Designing an antibody Fv against a DUF1902 protein

A glutamate on one of the target's strands dominated this site, ringed by aromatic and hydrogen-bonding side chains from the antibody's heavy chain. The target was a DUF1902 domain-containing protein from Chromatiaceae. All structures and binding changes described here were computed, not measured.

Target sequence: MVHDMSYEIRLEWDSEANVWYIEDSNVPGLVGEASSLEAMLALLRTRVPEMLEENGCPRDDDIPLRLLTTGHLAQLRVAA

Starting Fv: VH: QVQLQQSGPRLVRPSQTLSLTCAISGDSISSSDYYHSWIRQSPSRGLEWLGRTFLGDHLSNYYAVSVKSRITVNPDTSRNQFTLQLNSVTPEDTALYYCARMVLYFKKGTDFEYWGQGTLVTVSS VL: QSALTQPASVSGSPGQSITISCTGTSSDLGKYKFFSWYQQHPDKAPKVLLYDVSYRPSGVSSRFSGSKSGNTASLTISGLQAEDQADYHCSSMHSIRPSVFGGGTKLTVL

Backbone model:
Amino acid sequence: MVHDMSYEIRLEWDSEANVWYIEDSNVPGLVGEASSLEAMLALLRTRVPEMLEENGCPRDDDIPLRLLTTGHLAQLRVAA
Amino acid sequence: QVQLQQSGPRLVRPSQTLSLTCAISGDSISSSDYYHSWIRQSPSRGLEWLGRTFLGDHLSNYYAVSVKSRITVNPDTSRNQFTLQLNSVTPEDTALYYCARMVLYFKKGTDFEYWGQGTLVTVSS
Amino acid sequence: QSALTQPASVSGSPGQSITISCTGTSSDLGKYKFFSWYQQHPDKAPKVLLYDVSYRPSGVSSRFSGSKSGNTASLTISGLQAEDQADYHCSSMHSIRPSVFGGGTKLTVL
């Protein structure tokens, strides 16, 4: 990966709690859950800059985030 | 200053429901930044996480497998409190019960930053 | 059996350094686990010493330090003092999953 794509956040769906959650990331201490992907993206827009500020990263430039998920939870089978 | 203040009975008979309350002062229970949790402690099992409630953009509860069939944790936003209800108790539920607040992301991670004073609950006939 | 294993007891003399280990026994704890350490004096609630492996809250002495290697987190107390005599608990969290605690370690200062 190129240097400017260094932040990665893995998002997963928990079917028991019906939430999107942060399974893993290289942003230190980043944890969270939200009821929808849209709500999760809104959460990340506020939390990631705050966490990076604590680590001395510049805030005025856009910071690219790679959002990763597995497609293994979305297999649908329809009975005929 | 954030404080967690516990209340509830100290003696419960077997088969009854254990109910405890944790009142929060200095901050709101409604937040996407915190989990409000119940943890108990006994000599034989040490610290044991029981469950938590989360009241952010949604209500989400999670419970330990060992008590999942008997436990309910409820927030009460009007009183800024959350409760523990543990049904069908036995003497094995005798323990020191704590409420605690976990911060999720503030600064650099997560921890149980505030704890209630503890309530020793004895389950005995 | 706890998912986090700590020694039941450790001891040291004033001025020495001691280390308490906390080892995960299950891959369910994940690669990016948030390890925390709590100190508990008799008849008191636990108090956080370290979070996210090595970070200290304001007011916690720099004599307390933490590290992690693989599935083992370590708490080191340097310059051991009488008031360090307490129980020490480790915990770990994996995202929204239940938190887990170690069995606790009783530290005796001789």
């Amino acid at each position: 990966m190129v240097h400017d794509m260094s932040y990665e956040i893995r998002l997963e769906w928990d079917s028991e709690a019906n939430v999107w959650y942060i399974e893993d990331s290289n942003v230190p201490g980043l944890v969270g859950e939200a009821s929808s992907l849209e709500a999760m993206l809104a959460l990340l827009r506020t939390r990631v800059p705050e966490m990076l500020e604590e680590n001395g990263c510049p805030r005025d430039d856009d910071i690219p985030l790679r959002l990763l998920t597995t497609g293994h939870l979305a297999q649908l089978r329809v009975a005929a | 200053q954030v404080q967690l203040q516990q209340s509830g009975p100290r003696l419960v008979r077997p088969s009854q429901t254990l109910s405890l309350t944790c009142a929060i002062s200095g901050d709101s229970i409604s937040s996407s930044d915190y989990y409000h949790s119940w943890i108990r402690q006994s000599p034989s099992r040490g610290l044991e996480w029981l469950g938590r409630t989360f009241l952010g953009d949604h209500l989400s509860n999670y419970y330990a497998v060992s008590v999942k069939s008997r436990i309910t944790v409820n927030p009460d936003t009007s009183r800024n409190q959350f409760t523990l209800q543990l049904n069908s108790v036995t003497p094995e539920d005798t323990a020191l019960y704590y409420c605690a607040r976990m911060v999720l992301y503030f600064k650099k991670g997560t921890d149980f930053e505030y704890w209630g004073q503890g309530t020793l609950v004895t389950v005995s006939s | 059996q706890s998912a986090l294993t700590q020694p039941a007891s450790v001891s040291g003399s004033p001025g020495q350094s001691i280390t308490i280990s906390c080892t995960g026994t299950s891959s369910d704890l994940g690669k990016y686990k948030f390890f925390s350490w709590y100190q508990q004096h008799p008849d008191k609630a636990p108090k956080v010493l370290l979070y996210d492996v090595s970070y200290r809250p304001s007011g916690v002495s720099s004599r307390f330090s933490g590290s992690k290697s693989g599935n083992t987190a370590s708490l080191t107390i340097s310059g051991l003092q009488a008031e360090d005599q307490a129980d020490y608990h480790c915990s770990s969290m994996h995202s929204i999953r239940p938190s887990v605690f170690g069995g606790g370690t009783k530290l005796t200062v001789l």

Binder residues carry H: or L: for the heavy or light chain and are numbered sequentially along each; target residues have no prefix. At the start, the glutamate, E33, met H:Y35, H:R52, H:F54, H:H58 and H:S60. Elsewhere, H:D33 paired with R47, and CDR-L3 lay against Y21.

Trial 1 introduced L:D52A/L:I96L. L:D52, in CDR-L2, had no stable target contact, while L:I96, in CDR-L3, rested against D14, Y21 and E33. Incorporating the pair was predicted to reduce affinity. The alanine stayed out of contact and the leucine lost D14, so side-chain shape may have mattered, although neither substitution was tested alone.

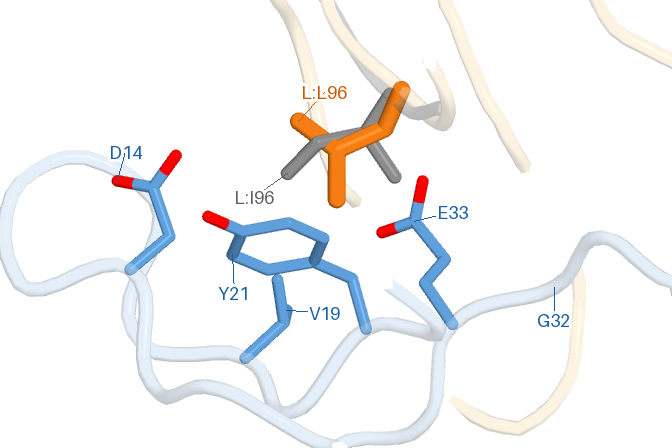
L:I96L near D14, Y21 and E33, with the old side chain gray, the new one orange and target residues blue. Each close-up shows one of several predicted models, with close polar atoms joined by dashes; the text follows the consensus of the predictions, so the two can differ.

Trial 2 made H:H58W/L:S95W. The CDR-H2 histidine hydrogen-bonded to E33 and touched V19, A34 and S35; the CDR-L3 serine touched Y21 and bonded to the I22 backbone. Predicted binding worsened sharply. The variant could not be placed reliably, perhaps because tryptophan was too bulky for one or both positions.

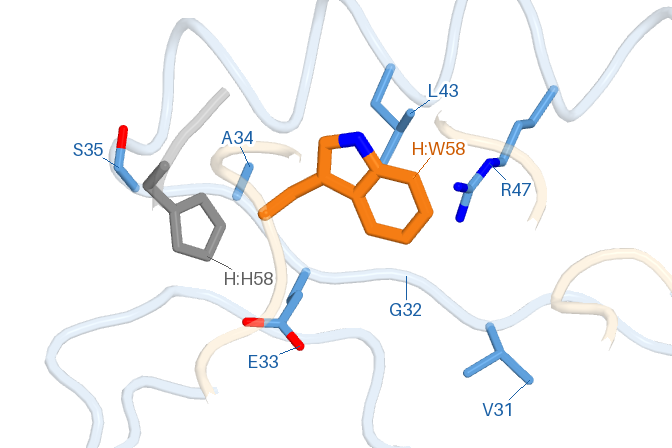
H:H58W overlaid on the earlier pose, near E33, A34 and S35.

Trial 3 tested H:Y105D/L:S95I, replacing the same serine and a CDR-H3 tyrosine that lay against R47 and M51. This variant probably bound much worse. No dependable structure emerged, but aspartate would cover methionine poorly, and isoleucine might crowd the strand around I22.

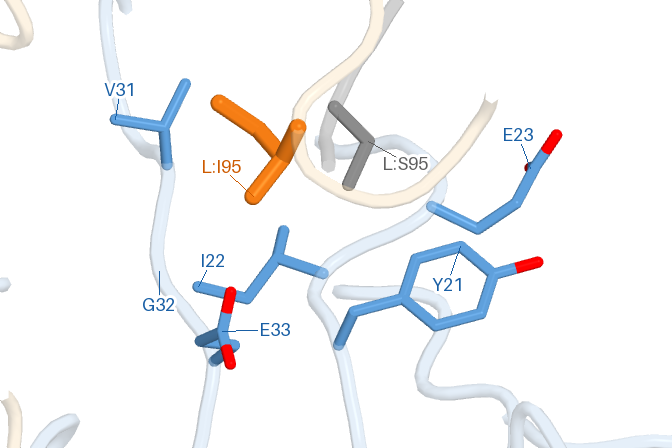
L:S95I beside Y21, I22 and E23.

Trial 4 combined H:K108P/L:R97K. The CDR-H3 lysine had touched N55, and the CDR-L3 arginine had hydrogen-bonded to Y21. Incorporating both was predicted to boost affinity, and the variant replaced the start as the baseline. Proline only grazed G29 and N55, while L:K97 lay against Y21 and formed a salt bridge with D14. The new charge pair or a stiffer CDR-H3 could explain the gain.

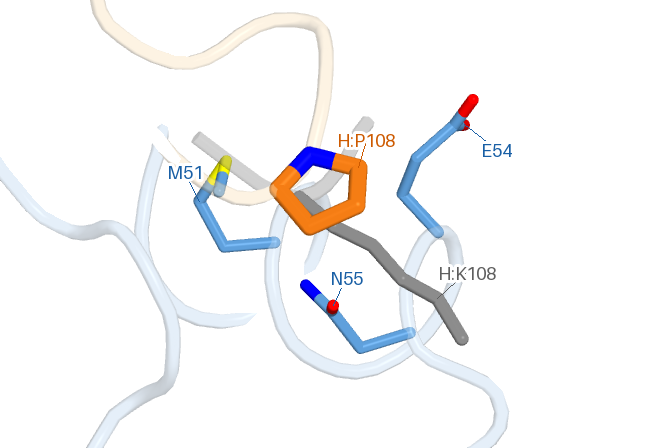
H:K108P near M51, E54 and N55.

Trial 5 introduced H:F106Y/L:H94V. The phenylalanine in CDR-H3 brushed M51 and E54, and the histidine in CDR-L3 hydrogen-bonded to the side chain and backbone of E23. Modelled binding worsened. Tyrosine settled against E54, but valine made no lasting contact, suggesting that E23 had lost a useful polar partner.

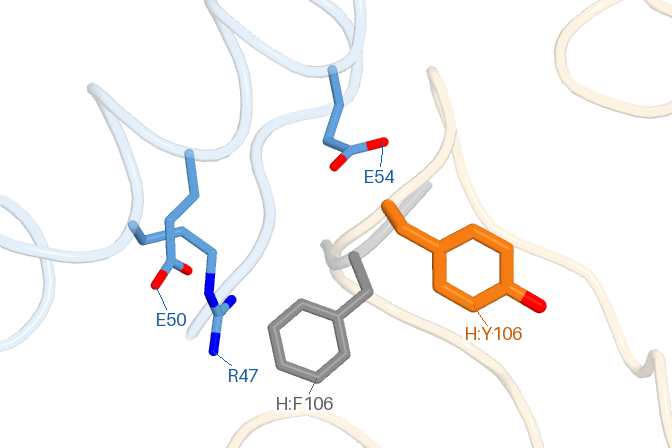
H:F106Y near R47, E50 and E54.

Trial 6 made H:D57G/L:H94K, changing that same histidine and a CDR-H2 aspartate that only skimmed A39. The variant was predicted to bind better and became the baseline. Lysine formed a salt bridge with E23, glycine made no regular contact, and L:S95 now touched E23 too. Both substitutions made the binder more positive, which plausibly suited this acidic surface.

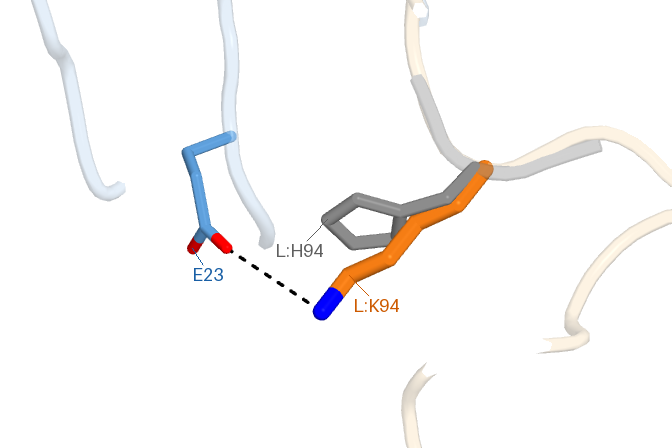
L:H94K beside E23.

Trial 7 tested H:G56S/L:I96V. The CDR-H2 glycine had no persistent contact, and the isoleucine now touched only Y21. These substitutions were expected to reduce affinity. Serine found no partner, and although valine reached D14 as well as Y21, neighbouring L:K97 lost its hydrogen bond to Y21. The smaller side chain may have let CDR-L3 shift.

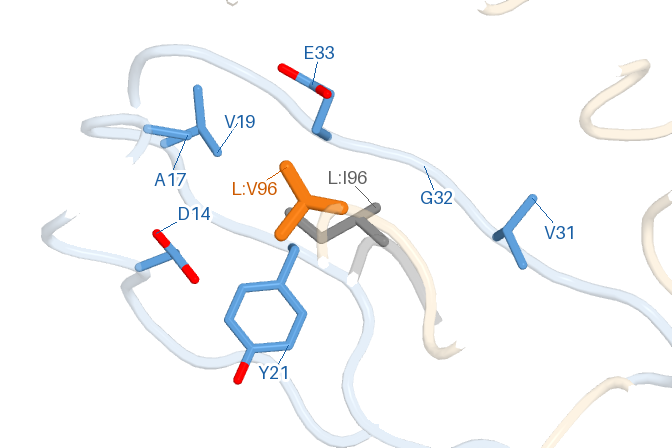
L:I96V among D14, Y21 and E33.

Trial 8 combined H:G56S/H:F112D, at positions where neither residue steadily engaged the target. Computed binding fell steeply. The new residues did not engage it either, yet H:Y35 lost its hold on E33 and H:S32 its bond to R47. Phenylalanine at the base of CDR-H3 usually sits between the variable domains, so a charge there may have distorted the binding surface.

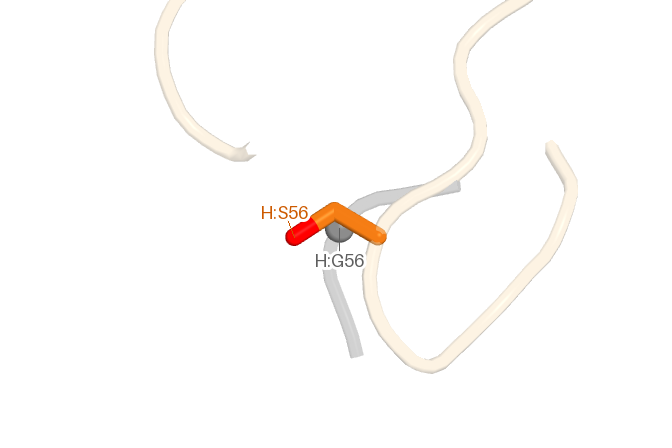
H:G56S, with no target residue near enough to draw.

Trial 9 introduced H:H58Y/L:I96V. The histidine bonded to E33 and lay along A34 and S35, while the isoleucine met Y21. The variant was predicted to bind worse. Tyrosine kept those contacts, reached V19 and added bonds to the E33 and A34 backbone, and valine reached E33. However, the bond from L:K97 to Y21 vanished again, a loss the additions may not have offset.

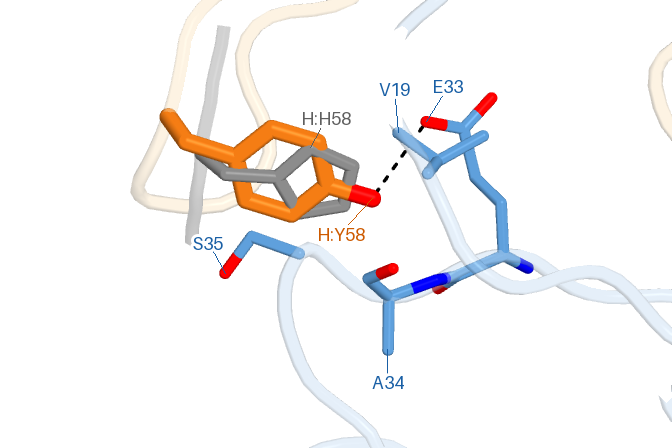
H:H58Y against V19, E33, A34 and S35.

Trial 10 changed adjacent residues with L:S95N/L:I96V. Both had touched Y21, and the serine also met E23 and the I22 backbone. Incorporating the pair lowered predicted affinity. Asparagine added a bond to the E23 backbone and valine reached D14 and E33, but L:K97 once more lost its Y21 bond. The loop's exact fit seemed to matter more than added contact.

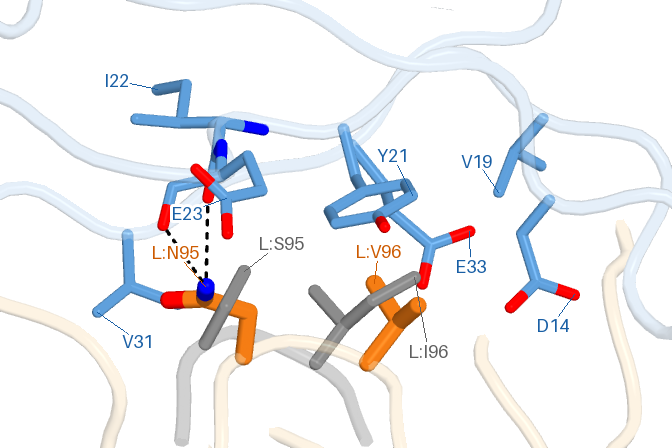
L:S95N/L:I96V near D14, Y21, I22 and E23.

Trial 11 made H:S32E/L:I96V, replacing a CDR-H1 serine bonded to R47 and the isoleucine on Y21. Binding was computed to worsen. Glutamate made a backbone hydrogen bond with R47 but no salt bridge. Valine spread to D14 and E33, while L:S95 slipped off Y21 and E23. As in each earlier L:I96V variant, the bond from L:K97 to Y21 disappeared, casting suspicion on valine without isolating it.

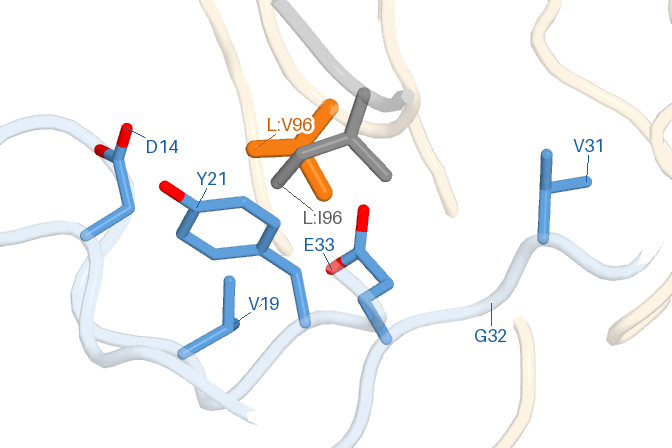
L:I96V near D14, V19, Y21 and E33.

Trial 12 tested H:F54N/H:L104D. The CDR-H2 phenylalanine leaned on E33, and the CDR-H3 leucine lightly touched V31. The variant was expected to bind far worse. With no trustworthy placement, the cause remained uncertain, though both substitutions removed hydrophobic surface and one brought negative charge toward an acidic site.

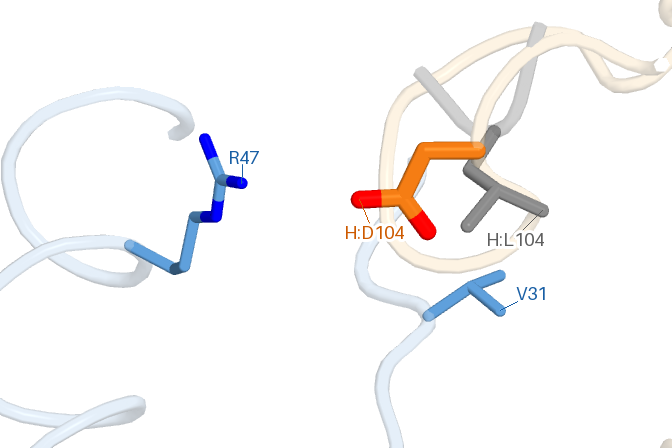
H:L104D overlaid on the earlier pose, with V31 and R47.

Trial 13 combined H:Y35F/L:I96Q. The CDR-H1 tyrosine both flanked and hydrogen-bonded to E33, and the isoleucine rested on Y21. Incorporating them was predicted to reduce affinity greatly. The complex could not be modelled with confidence. Losing the hydroxyl that served E33, or the nonpolar contact with Y21, could have been responsible.

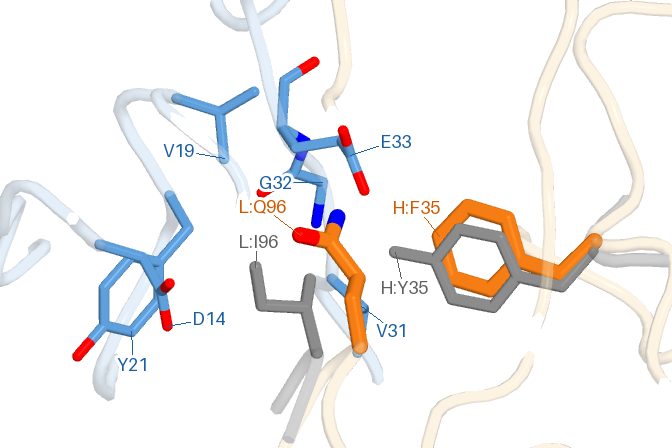
H:Y35F/L:I96Q overlaid on the earlier pose, around Y21 and E33.

Trial 14 introduced H:S60R/H:F106L. The CDR-H2 serine hydrogen-bonded to E33, whereas the phenylalanine had no consistent partner in this baseline. Predicted binding worsened greatly, and no clear bound arrangement was found. Arginine complements glutamate in charge, but it may have been too long for a space that fitted serine.

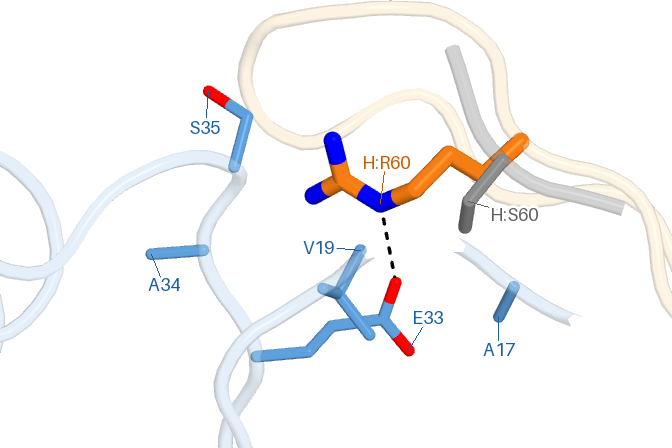
H:S60R near A17, V19 and E33.

Trial 15 made H:K107L/L:S95N. The CDR-H3 lysine grazed E54, and the serine touched Y21 and E23 while bonding to the I22 backbone. The variant bound worse in the prediction. Leucine only brushed G29, M51 and N55, and asparagine lost the I22 bond. Since asparagine had kept that bond in trial 10, its loss was not inevitable; removing a positive charge may also have hurt.

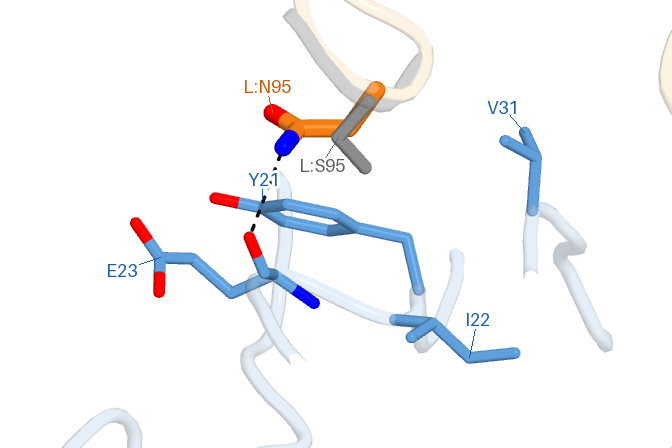
L:S95N beside Y21, I22, E23 and V31.

Trial 16 tested H:Y35N/H:H58S, replacing rings that both flanked E33 and hydrogen-bonded to it. Incorporating the pair sharply reduced computed affinity. Asparagine still bonded to E33, but serine made only a backbone bond with S35, and H:S60 and H:Y62 lost their bonds to E33 and D14, respectively. Small polar groups apparently could not replace the aromatic enclosure.

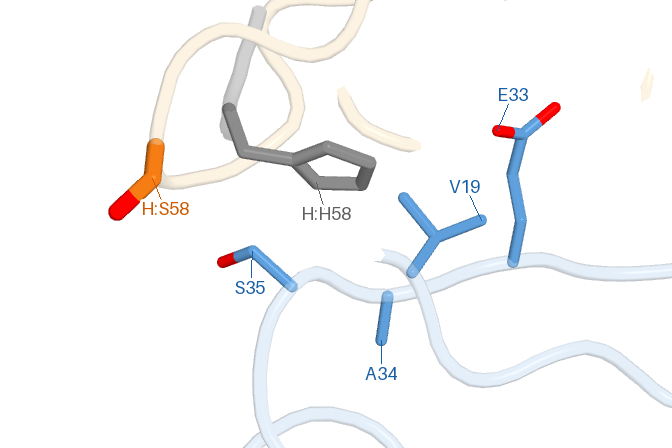
H:H58S near V19, E33, A34 and S35.

The best design was the baseline from trial 6, carrying H:D57G/H:K108P/L:H94K/L:R97K. It was predicted to bind far better than the start, with moderate confidence in its modelled interface.

Final Fv: VH: QVQLQQSGPRLVRPSQTLSLTCAISGDSISSSDYYHSWIRQSPSRGLEWLGRTFLGGHLSNYYAVSVKSRITVNPDTSRNQFTLQLNSVTPEDTALYYCARMVLYFKPGTDFEYWGQGTLVTVSS VL: QSALTQPASVSGSPGQSITISCTGTSSDLGKYKFFSWYQQHPDKAPKVLLYDVSYRPSGVSSRFSGSKSGNTASLTISGLQAEDQADYHCSSMKSIKPSVFGGGTKLTVL

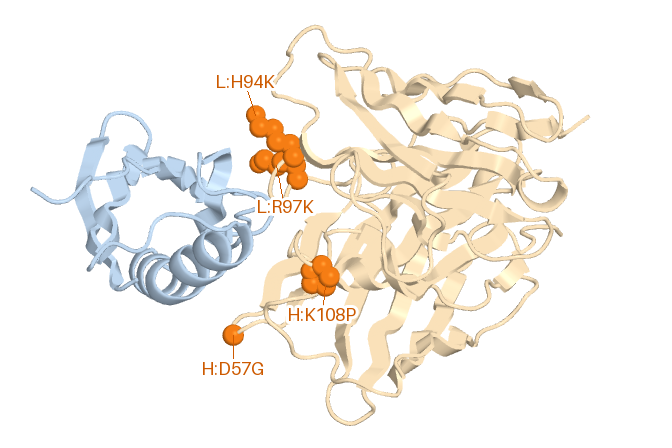
The final complex, with the target pale blue, the binder pale orange and side chains changed from the start as orange spheres.

The predictions favored a binder that enclosed E33 with rings and hydrogen-bond donors, supplied by H:Y35, H:F54, H:H58 and the small H:S60. On the helix, R47 paired with acidic H:D33 and bonded to H:S32, while aromatic H:Y105 covered R47 and M51. The surrounding acids took lysines: L:K97 at D14, H:K68 at E16, L:K94 at E23 and L:K33 at D24, with H:Y62 also bonding to D14. Beside Y21, the preferred pair was compact L:S95 and hydrophobic L:I96.

Because substitutions came in pairs, individual effects remained inferences, including any benefit from H:G57 or H:P108. Within that limit, the predictions favored keeping the rings around E33 intact and avoiding larger residues at H:S60 or L:S95, replacements for L:I96, and aspartate in place of the hydrophobic or aromatic residues of CDR-H3.